A nanobody against the ubiquitin-like protein YukD

The starting design was a 118-residue nanobody, modelled against the ubiquitin-like protein YukD from Bacillales.

Target sequence: MYIEVTVDLSHYDAEEFDLRLSDFHSIKKMIDIAWQARSISERQREGHWVRVVNKQTAFPGYLTLAECGITTGDRLEIL

Starting nanobody: EVQLVESGGGLVQPGGSLRLSCTASGMSFRVIEIGWYRQAPGNQRELAATIFGGSSITYADSVKGRFTISRDKNTVYLQMNSLKPEDTAVYYCHLEELSSPYDIENYWGQGTQVTVSS

Here is the predicted structure of the unmutated complex.
Amino acid sequence: MYIEVTVDLSHYDAEEFDLRLSDFHSIKKMIDIAWQARSISERQREGHWVRVVNKQTAFPGYLTLAECGITTGDRLEIL
Amino acid sequence: EVQLVESGGGLVQPGGSLRLSCTASGMSFRVIEIGWYRQAPGNQRELAATIFGGSSITYADSVKGRFTISRDKNTVYLQMNSLKPEDTAVYYCHLEELSSPYDIENYWGQGTQVTVSS
Repeated sequence: MYIEVTVDLSHYDAEEFDLRLSDFHSIKKMIDIAWQARSISERQREGHWVRVVNKQTAFPGYLTLAECGITTGDRLEIL
Repeated sequence: EVQLVESGGGLVQPGGSLRLSCTASGMSFRVIEIGWYRQAPGNQRELAATIFGGSSITYADSVKGRFTISRDKNTVYLQMNSLKPEDTAVYYCHLEELSSPYDIENYWGQGTQVTVSS
């Protein structure tokens, strides 16, 4: 299922953006997309964790967006 | 509209080799990933091998050292060596386009059956 999320890159000094993608993707894949979209040169942190800001929950990169219940309107802070 | 044309599947004995190919056409935006996923009966579709961002290659642990992904422009190949019965699956070509503003669209081929049986 396609979802639309806000990707918060403040820990990497990059501008946030809205991203539409399939929820079958892993969190790690979503982070990789963010790196490409913003040309981030800094290394991703171990575990590839994301905080779902509006739900106060964090998930590691190996889980899919669907497994985490991440859906349209969620704000994802890349840690 | 993106079209993916796969070929190269078939029946092979354990220890054998197959080479899959997929030719992509109809792209309107940047191709951010191209590669292969597979689905065995009763299982979910899983990554087998992908090229992300033009040069970043990822393999499933179960195929490392046996499978090699390569790309020539809009054609992607999967060289599958030392095939095992566990590799039996439908193999799907997969492509992702990144459009503006940041929208990821996934495209799938029709799938090609690979059967490894003695």

With each chain numbered sequentially, rather than by an antibody scheme, the nanobody's CDR3 ran alongside the target strand carrying R20 and paired with its backbone. CDR1 and CDR2 faced the target helix bearing K29, I33 and Q36, while framework residues Y37 and W108 rested on the target's F24.

All structures and outcomes here were computed, and no affinity was measured. Each trial made substitutions in the reference, the best nanobody so far, and was judged against it.

Trial 1 combined R30K, F52W and I104V. R30 in CDR1 had hydrogen-bonded to the target's Q36, F52 in CDR2 had lain against the helix, and I104 in CDR3 had touched the target's L21 and I33 while pairing with its R20 backbone. With these substitutions, predicted binding appeared greatly diminished. No reliable complex emerged, and the failure could not be assigned to any one change.

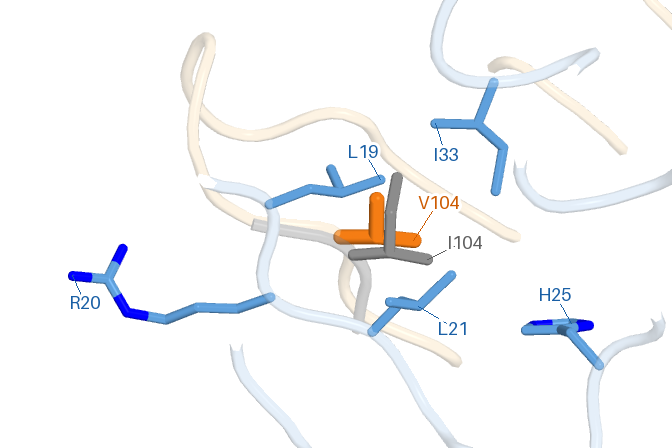
I104V near target residues R20, L21 and I33, with the old side chain gray, the new one orange and the target blue. In every panel, a dashed line is a polar contact in that particular model; only those that persist from model to model count as bonds in the text.

Trial 2 brought D103T and N106S to CDR3. D103 had formed a salt bridge with the target's R20, and N106 had hydrogen-bonded to its Y2 and H25. The pair hurt predicted binding. T103 still touched R20 without the charge pairing, S106 only grazed Y2, and the neighbouring E105 let go of Y2. A looser hold around Y2 and H25 may have been the cost.

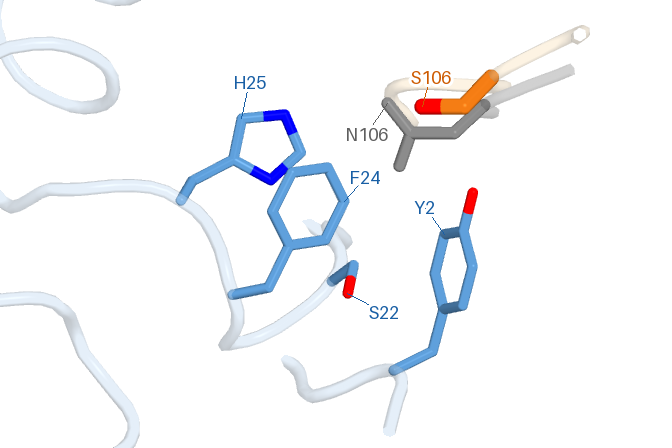
N106S near target residues Y2, S22 and H25.

Trial 3 paired G53S with I104K. G53 in CDR2 had brushed the target's Q36, and I104 had sat against its L21 and I33. Modelled engagement of the target waned sharply, leaving no dependable pose. Lysine would plausibly suit that hydrophobic patch poorly, though the serine could also have contributed.

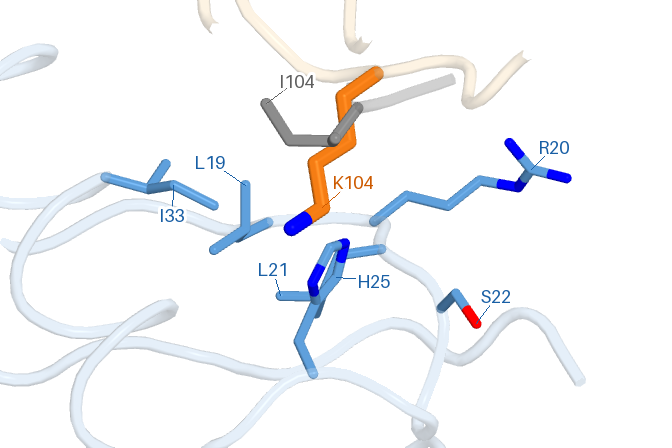
I104K, laid onto the reference pose, near target residues R20, L21 and I33.

Trial 4 made E96Q alone, in CDR3. E96 had formed a salt bridge with the target's K29 and a hydrogen bond with its H25. In the presence of E96Q, predicted binding appeared much diminished, and the nanobody could not be placed with confidence. Glutamine keeps nearly the same shape without the charge, which suggests that the attraction to K29 mattered.

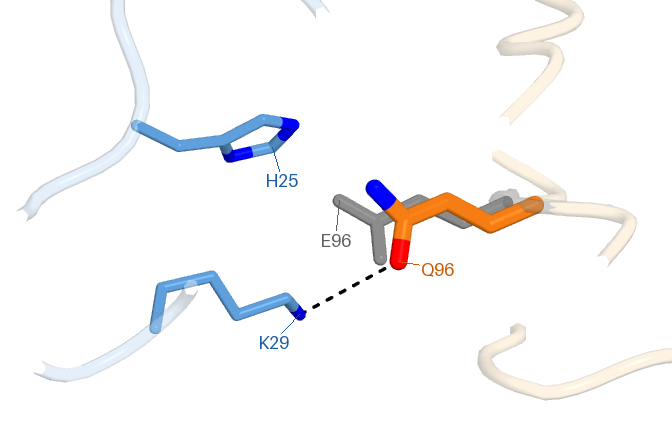
E96Q near target residues H25 and K29.

Trial 5 tested R30L, replacing the arginine that had hydrogen-bonded to the target's Q36. It hurt predicted binding badly, and again no credible pose was found. Leucine is shorter and its side chain cannot donate a hydrogen bond, so this position probably needed arginine's polar reach.

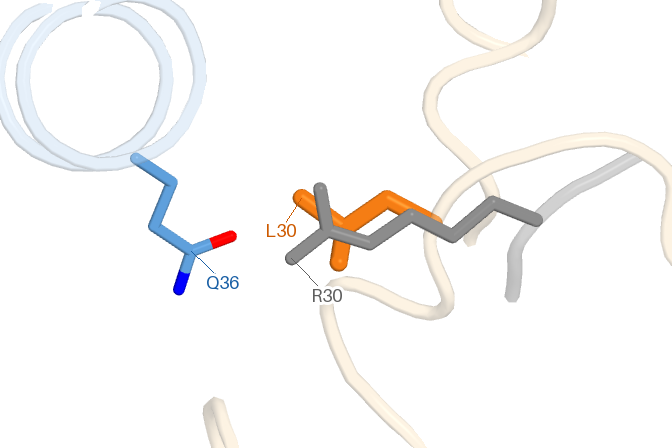
R30L near target residue Q36.

Trial 6 combined F52Y, G53S and I104V. F52 had covered the target's K29, D32, I33 and Q36, G53 had skimmed Q36, and I104 had met the target's L21 and I33. Computed engagement fell steeply, without a settled pose. Both CDR2 substitutions added a hydroxyl near the helix, but this trial could not separate them from each other or from the valine.

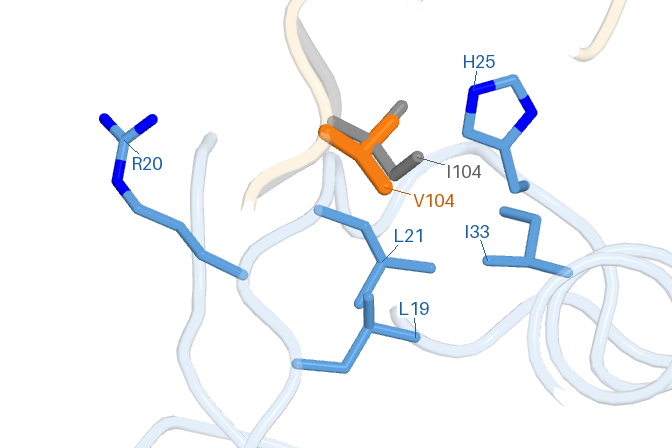
I104V near target residues L19, L21 and I33.

Trial 7 introduced I32L and E33Q in CDR1, along with N106G. I32 had touched the target's Q36, E33 had formed a salt bridge with its K29, and N106 had bonded to its Y2 and H25. With all three present, predicted binding appeared diminished. L32 reached the target's I33 as well as Q36, but Q33 made only a neutral hydrogen bond to K29, and both G106 and E105 largely lost Y2. Either the missing charge or the missing side chain at 106 could have been responsible.

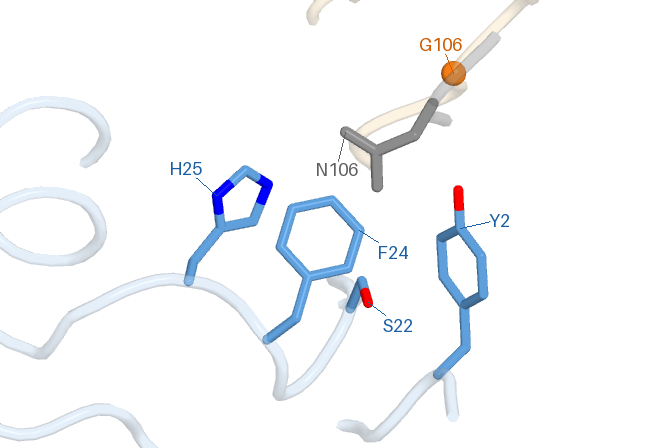
N106G near target residues Y2, F24 and H25.

Trial 8 turned to N106Y alone, again replacing the asparagine that had bonded to the target's Y2 and H25. It helped predicted binding. Y106 nestled against Y2, S22 and H25, hydrogen-bonding to H25 and to the S22 backbone. The ring likely filled space that asparagine had left open while still offering a polar tip. Elsewhere, the nanobody's L98 gained contact with the target's A37, and R30 switched to the backbone of Q36. This variant became the reference.

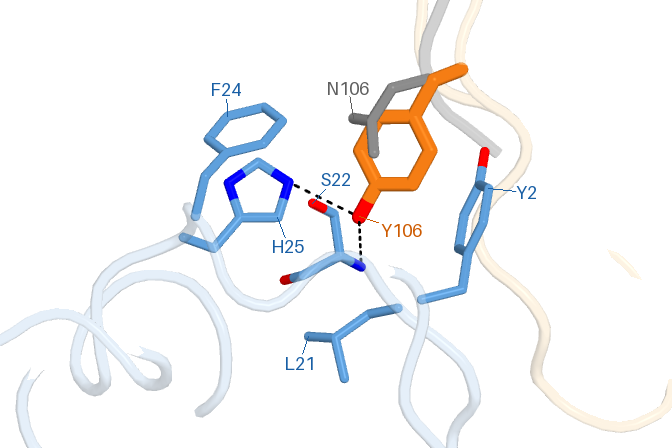
N106Y near target residues Y2, S22 and H25.

Trial 9 paired Y102F with E105F in CDR3. Y102 had lain against the target's F17, L19, A37 and R38, hydrogen-bonding to R38 and pairing with the R20 backbone, whereas E105 by now had no consistent partner. Modelled engagement intensified. F102 kept the backbone pairing and most of the packing but lost the bond to R38, F105 made no lasting contact, and the nanobody's D103 regained its salt bridge with R20. These contacts did not clearly explain the gain or show which substitution supplied it. Both were carried forward.

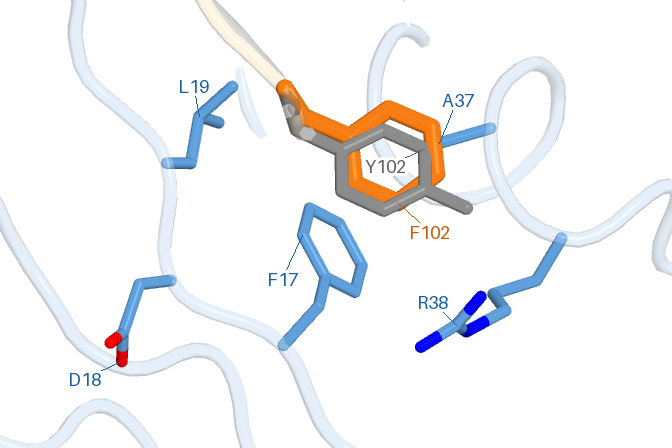
Y102F near target residues F17, A37 and R38.

Trial 10 combined F102V and Y106T. F102 had touched the target's F17, A37 and R38, and Y106 its Y2, S22 and H25. Without these two rings, predicted binding appeared greatly diminished. V102 kept the backbone pairing and touched L19 in place of R38, while T106 retained only a backbone hydrogen bond to Y2. The smaller side chains presumably covered too little surface, at one site or both.

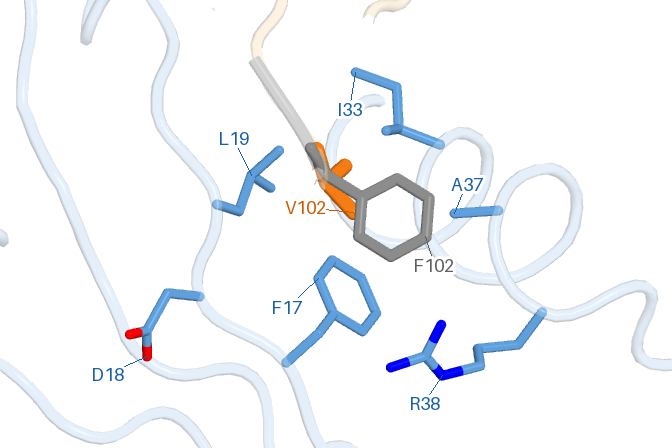
F102V near target residues F17, L19 and A37.

Trial 11 isolated F52Y, at the ring that had spanned the target's K29, D32, I33 and Q36. It hurt predicted binding severely. Y52 kept that packing and even added hydrogen bonds to the backbone of D32 and I33, so the contacts alone did not account for the loss. Perhaps burying a hydroxyl against an already hydrogen-bonded helix cost more than it returned.

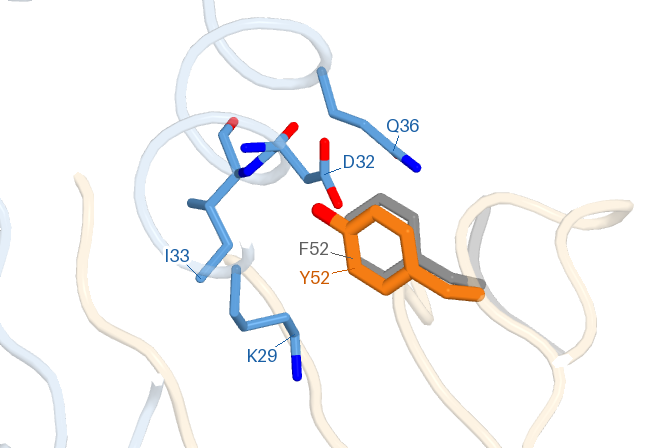
F52Y near target residues K29, D32, I33 and Q36.

Trial 12 brought together I32L, D103T and I104V. I32 had only grazed the target's I33, D103 had formed a salt bridge with its R20, and I104 had touched its L19, L21 and I33. Computed engagement intensified. L32 settled against the target's I33 and Q36, T103 leaned on R20, and V104 gave up L19 but kept its other packing and its backbone bonds to Y2 and R20. Closer helix packing may have helped, as may the preference of threonine and valine for extended backbones, but none was tested alone. Each had appeared in a losing combination earlier, and all three now entered the reference.

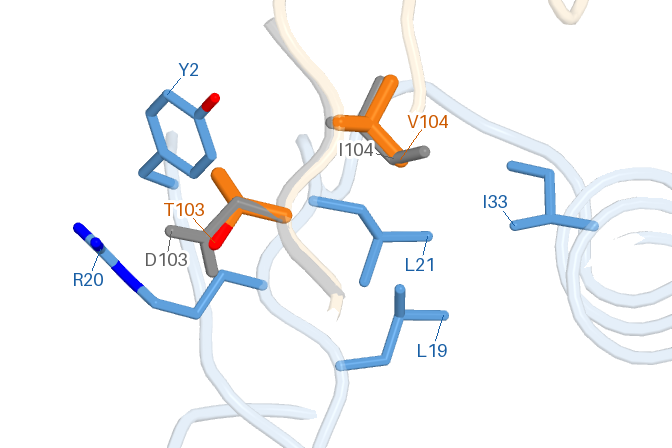
I104V and D103T near target residues Y2, R20, L21 and I33.

Trial 13 paired R30H with F52I. R30 had bonded to the backbone of the target's Q36, and F52 had covered the helix from K29 to Q36. In their presence, predicted binding appeared far weaker. H30 still hydrogen-bonded to Q36, but I52 merely brushed that residue. Losing the broad ring contact seemed the likelier cause, although the histidine could not be cleared.

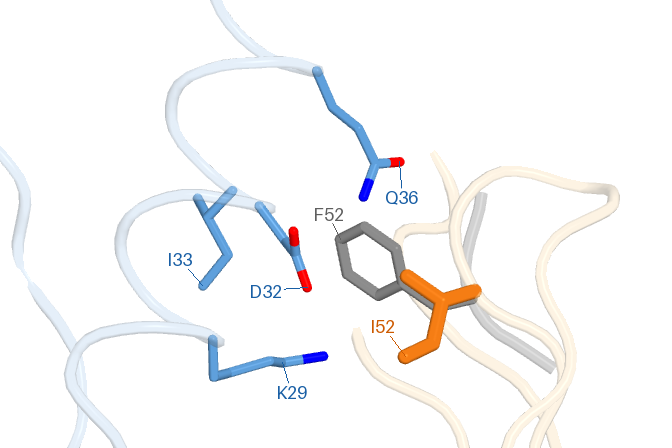
F52I near target residues K29, D32, I33 and Q36.

Trial 14 made S55T, F102Y and Y106S. S55 in CDR2 had no regular target contact, F102 had rested on the target's F17 and A37, and Y106 on its Y2, S22 and H25. The combination hurt predicted binding. T55 stayed clear of the target, and Y102 added hydrogen bonds to R38 and the A37 backbone, but S106 made only glancing contacts. Those new bonds apparently did not make up for the lost ring at 106.

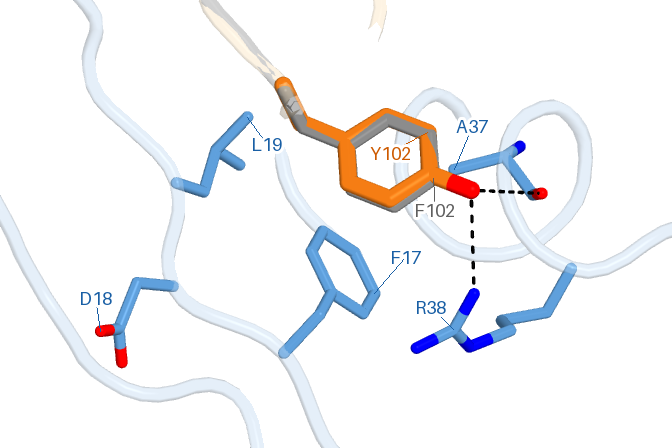
F102Y near target residues F17, A37 and R38.

Trial 15 combined L98I, F102Y and Y106P, all in CDR3. L98 had lain against the target's I33 and A37, F102 against its F17 and A37, and Y106 against its Y2, S22 and H25. Modelled engagement waned sharply. Y102 again bonded to A37 and R38, but I98 scarcely reached I33 and P106 scarcely reached Y2. Thinner packing at both places was a plausible cause.

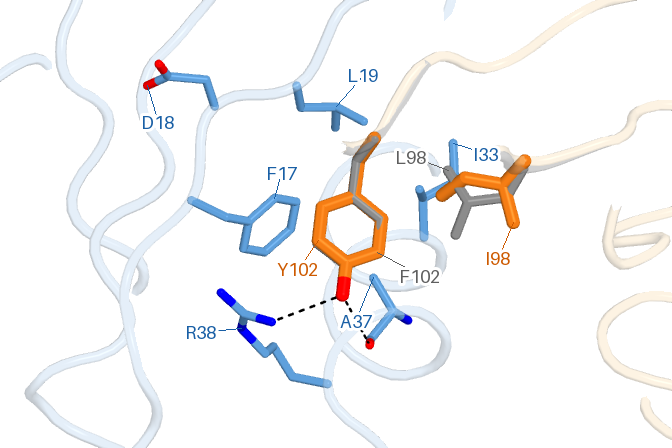
F102Y and L98I near target residues F17, I33, A37 and R38.

Trial 16 tested F102I alone, replacing the ring that had touched the target's F17 and A37. With isoleucine there, predicted binding appeared much diminished. I102 kept those partners and the R20 backbone pairing, and added L19, so no lost contact explained the result. Taken with the valine variant, it suggested that the site preferred a flat aromatic ring to a branched side chain.

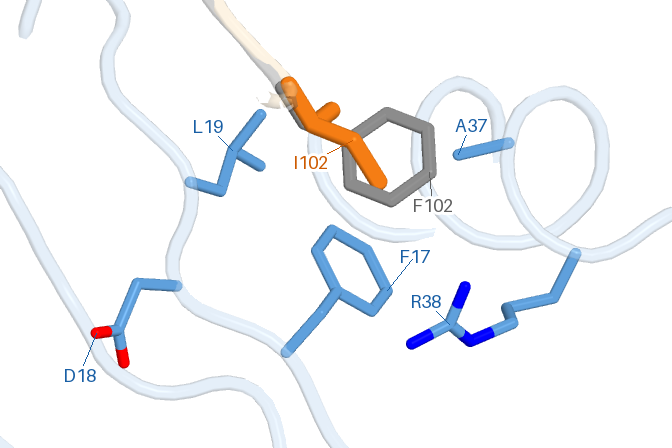
F102I near target residues F17, L19 and A37.

Trial 17 paired F102Y with Y106P, changing the residues that had met the target's F17 and A37 and its Y2, S22 and H25, respectively. The pair hurt predicted binding. Y102 reached L19 and bonded to R38, while P106 hardly touched Y2, again pointing to the ring at 106. The loss was milder than in trial 15, which differed only by L98I, suggesting that isoleucine at 98 carried a cost of its own.

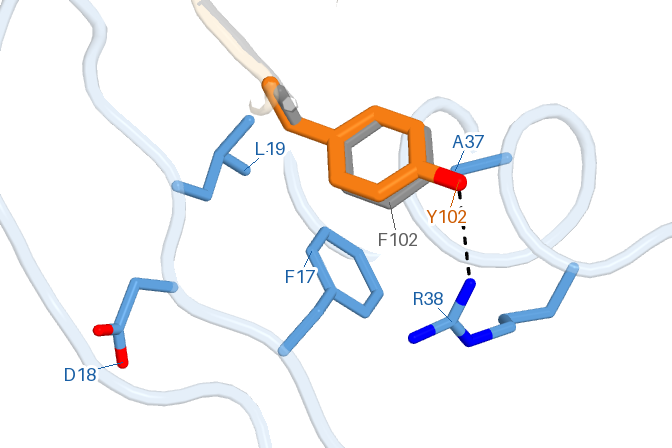
F102Y near target residues F17, L19, A37 and R38.

The best design overall was the reference from trial 12, carrying I32L, Y102F, D103T, I104V, E105F and N106Y. Its predicted binding was far better than that of the start, and its interface was modelled with confidence.

Final nanobody: EVQLVESGGGLVQPGGSLRLSCTASGMSFRVLEIGWYRQAPGNQRELAATIFGGSSITYADSVKGRFTISRDKNTVYLQMNSLKPEDTAVYYCHLEELSSPFTVFYYWGQGTQVTVSS

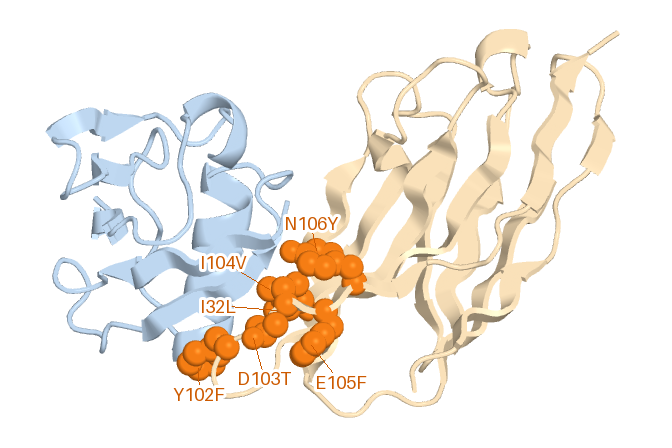
The whole final complex, with the target pale blue, the nanobody pale orange and side chains that differ from the start as orange spheres.

Against this target, the predictions favor a CDR3 that pairs with the R20 backbone through binder positions 102 and 104. They favor an aromatic ring at 102 against the target's F17 and A37, a compact hydrophobic residue at 104 against its L21 and I33, and tyrosine at 106 against its Y2, S22 and H25. Along the target helix, they favor phenylalanine at binder position 52, leucine at 98 and perhaps 32, and arginine at 30 reaching Q36. The target's K29 appears to want acidic partners, most clearly the binder's E96 and possibly its E33, whereas a salt bridge to R20 appears dispensable.

The predictions argue against neutralizing binder position 96, placing leucine at 30, adding a hydroxyl at 52, trading the ring at 102 for a branched side chain, or shrinking 106. Lysine at 104 and isoleucine at 52 also look risky, though both were tried only in combination.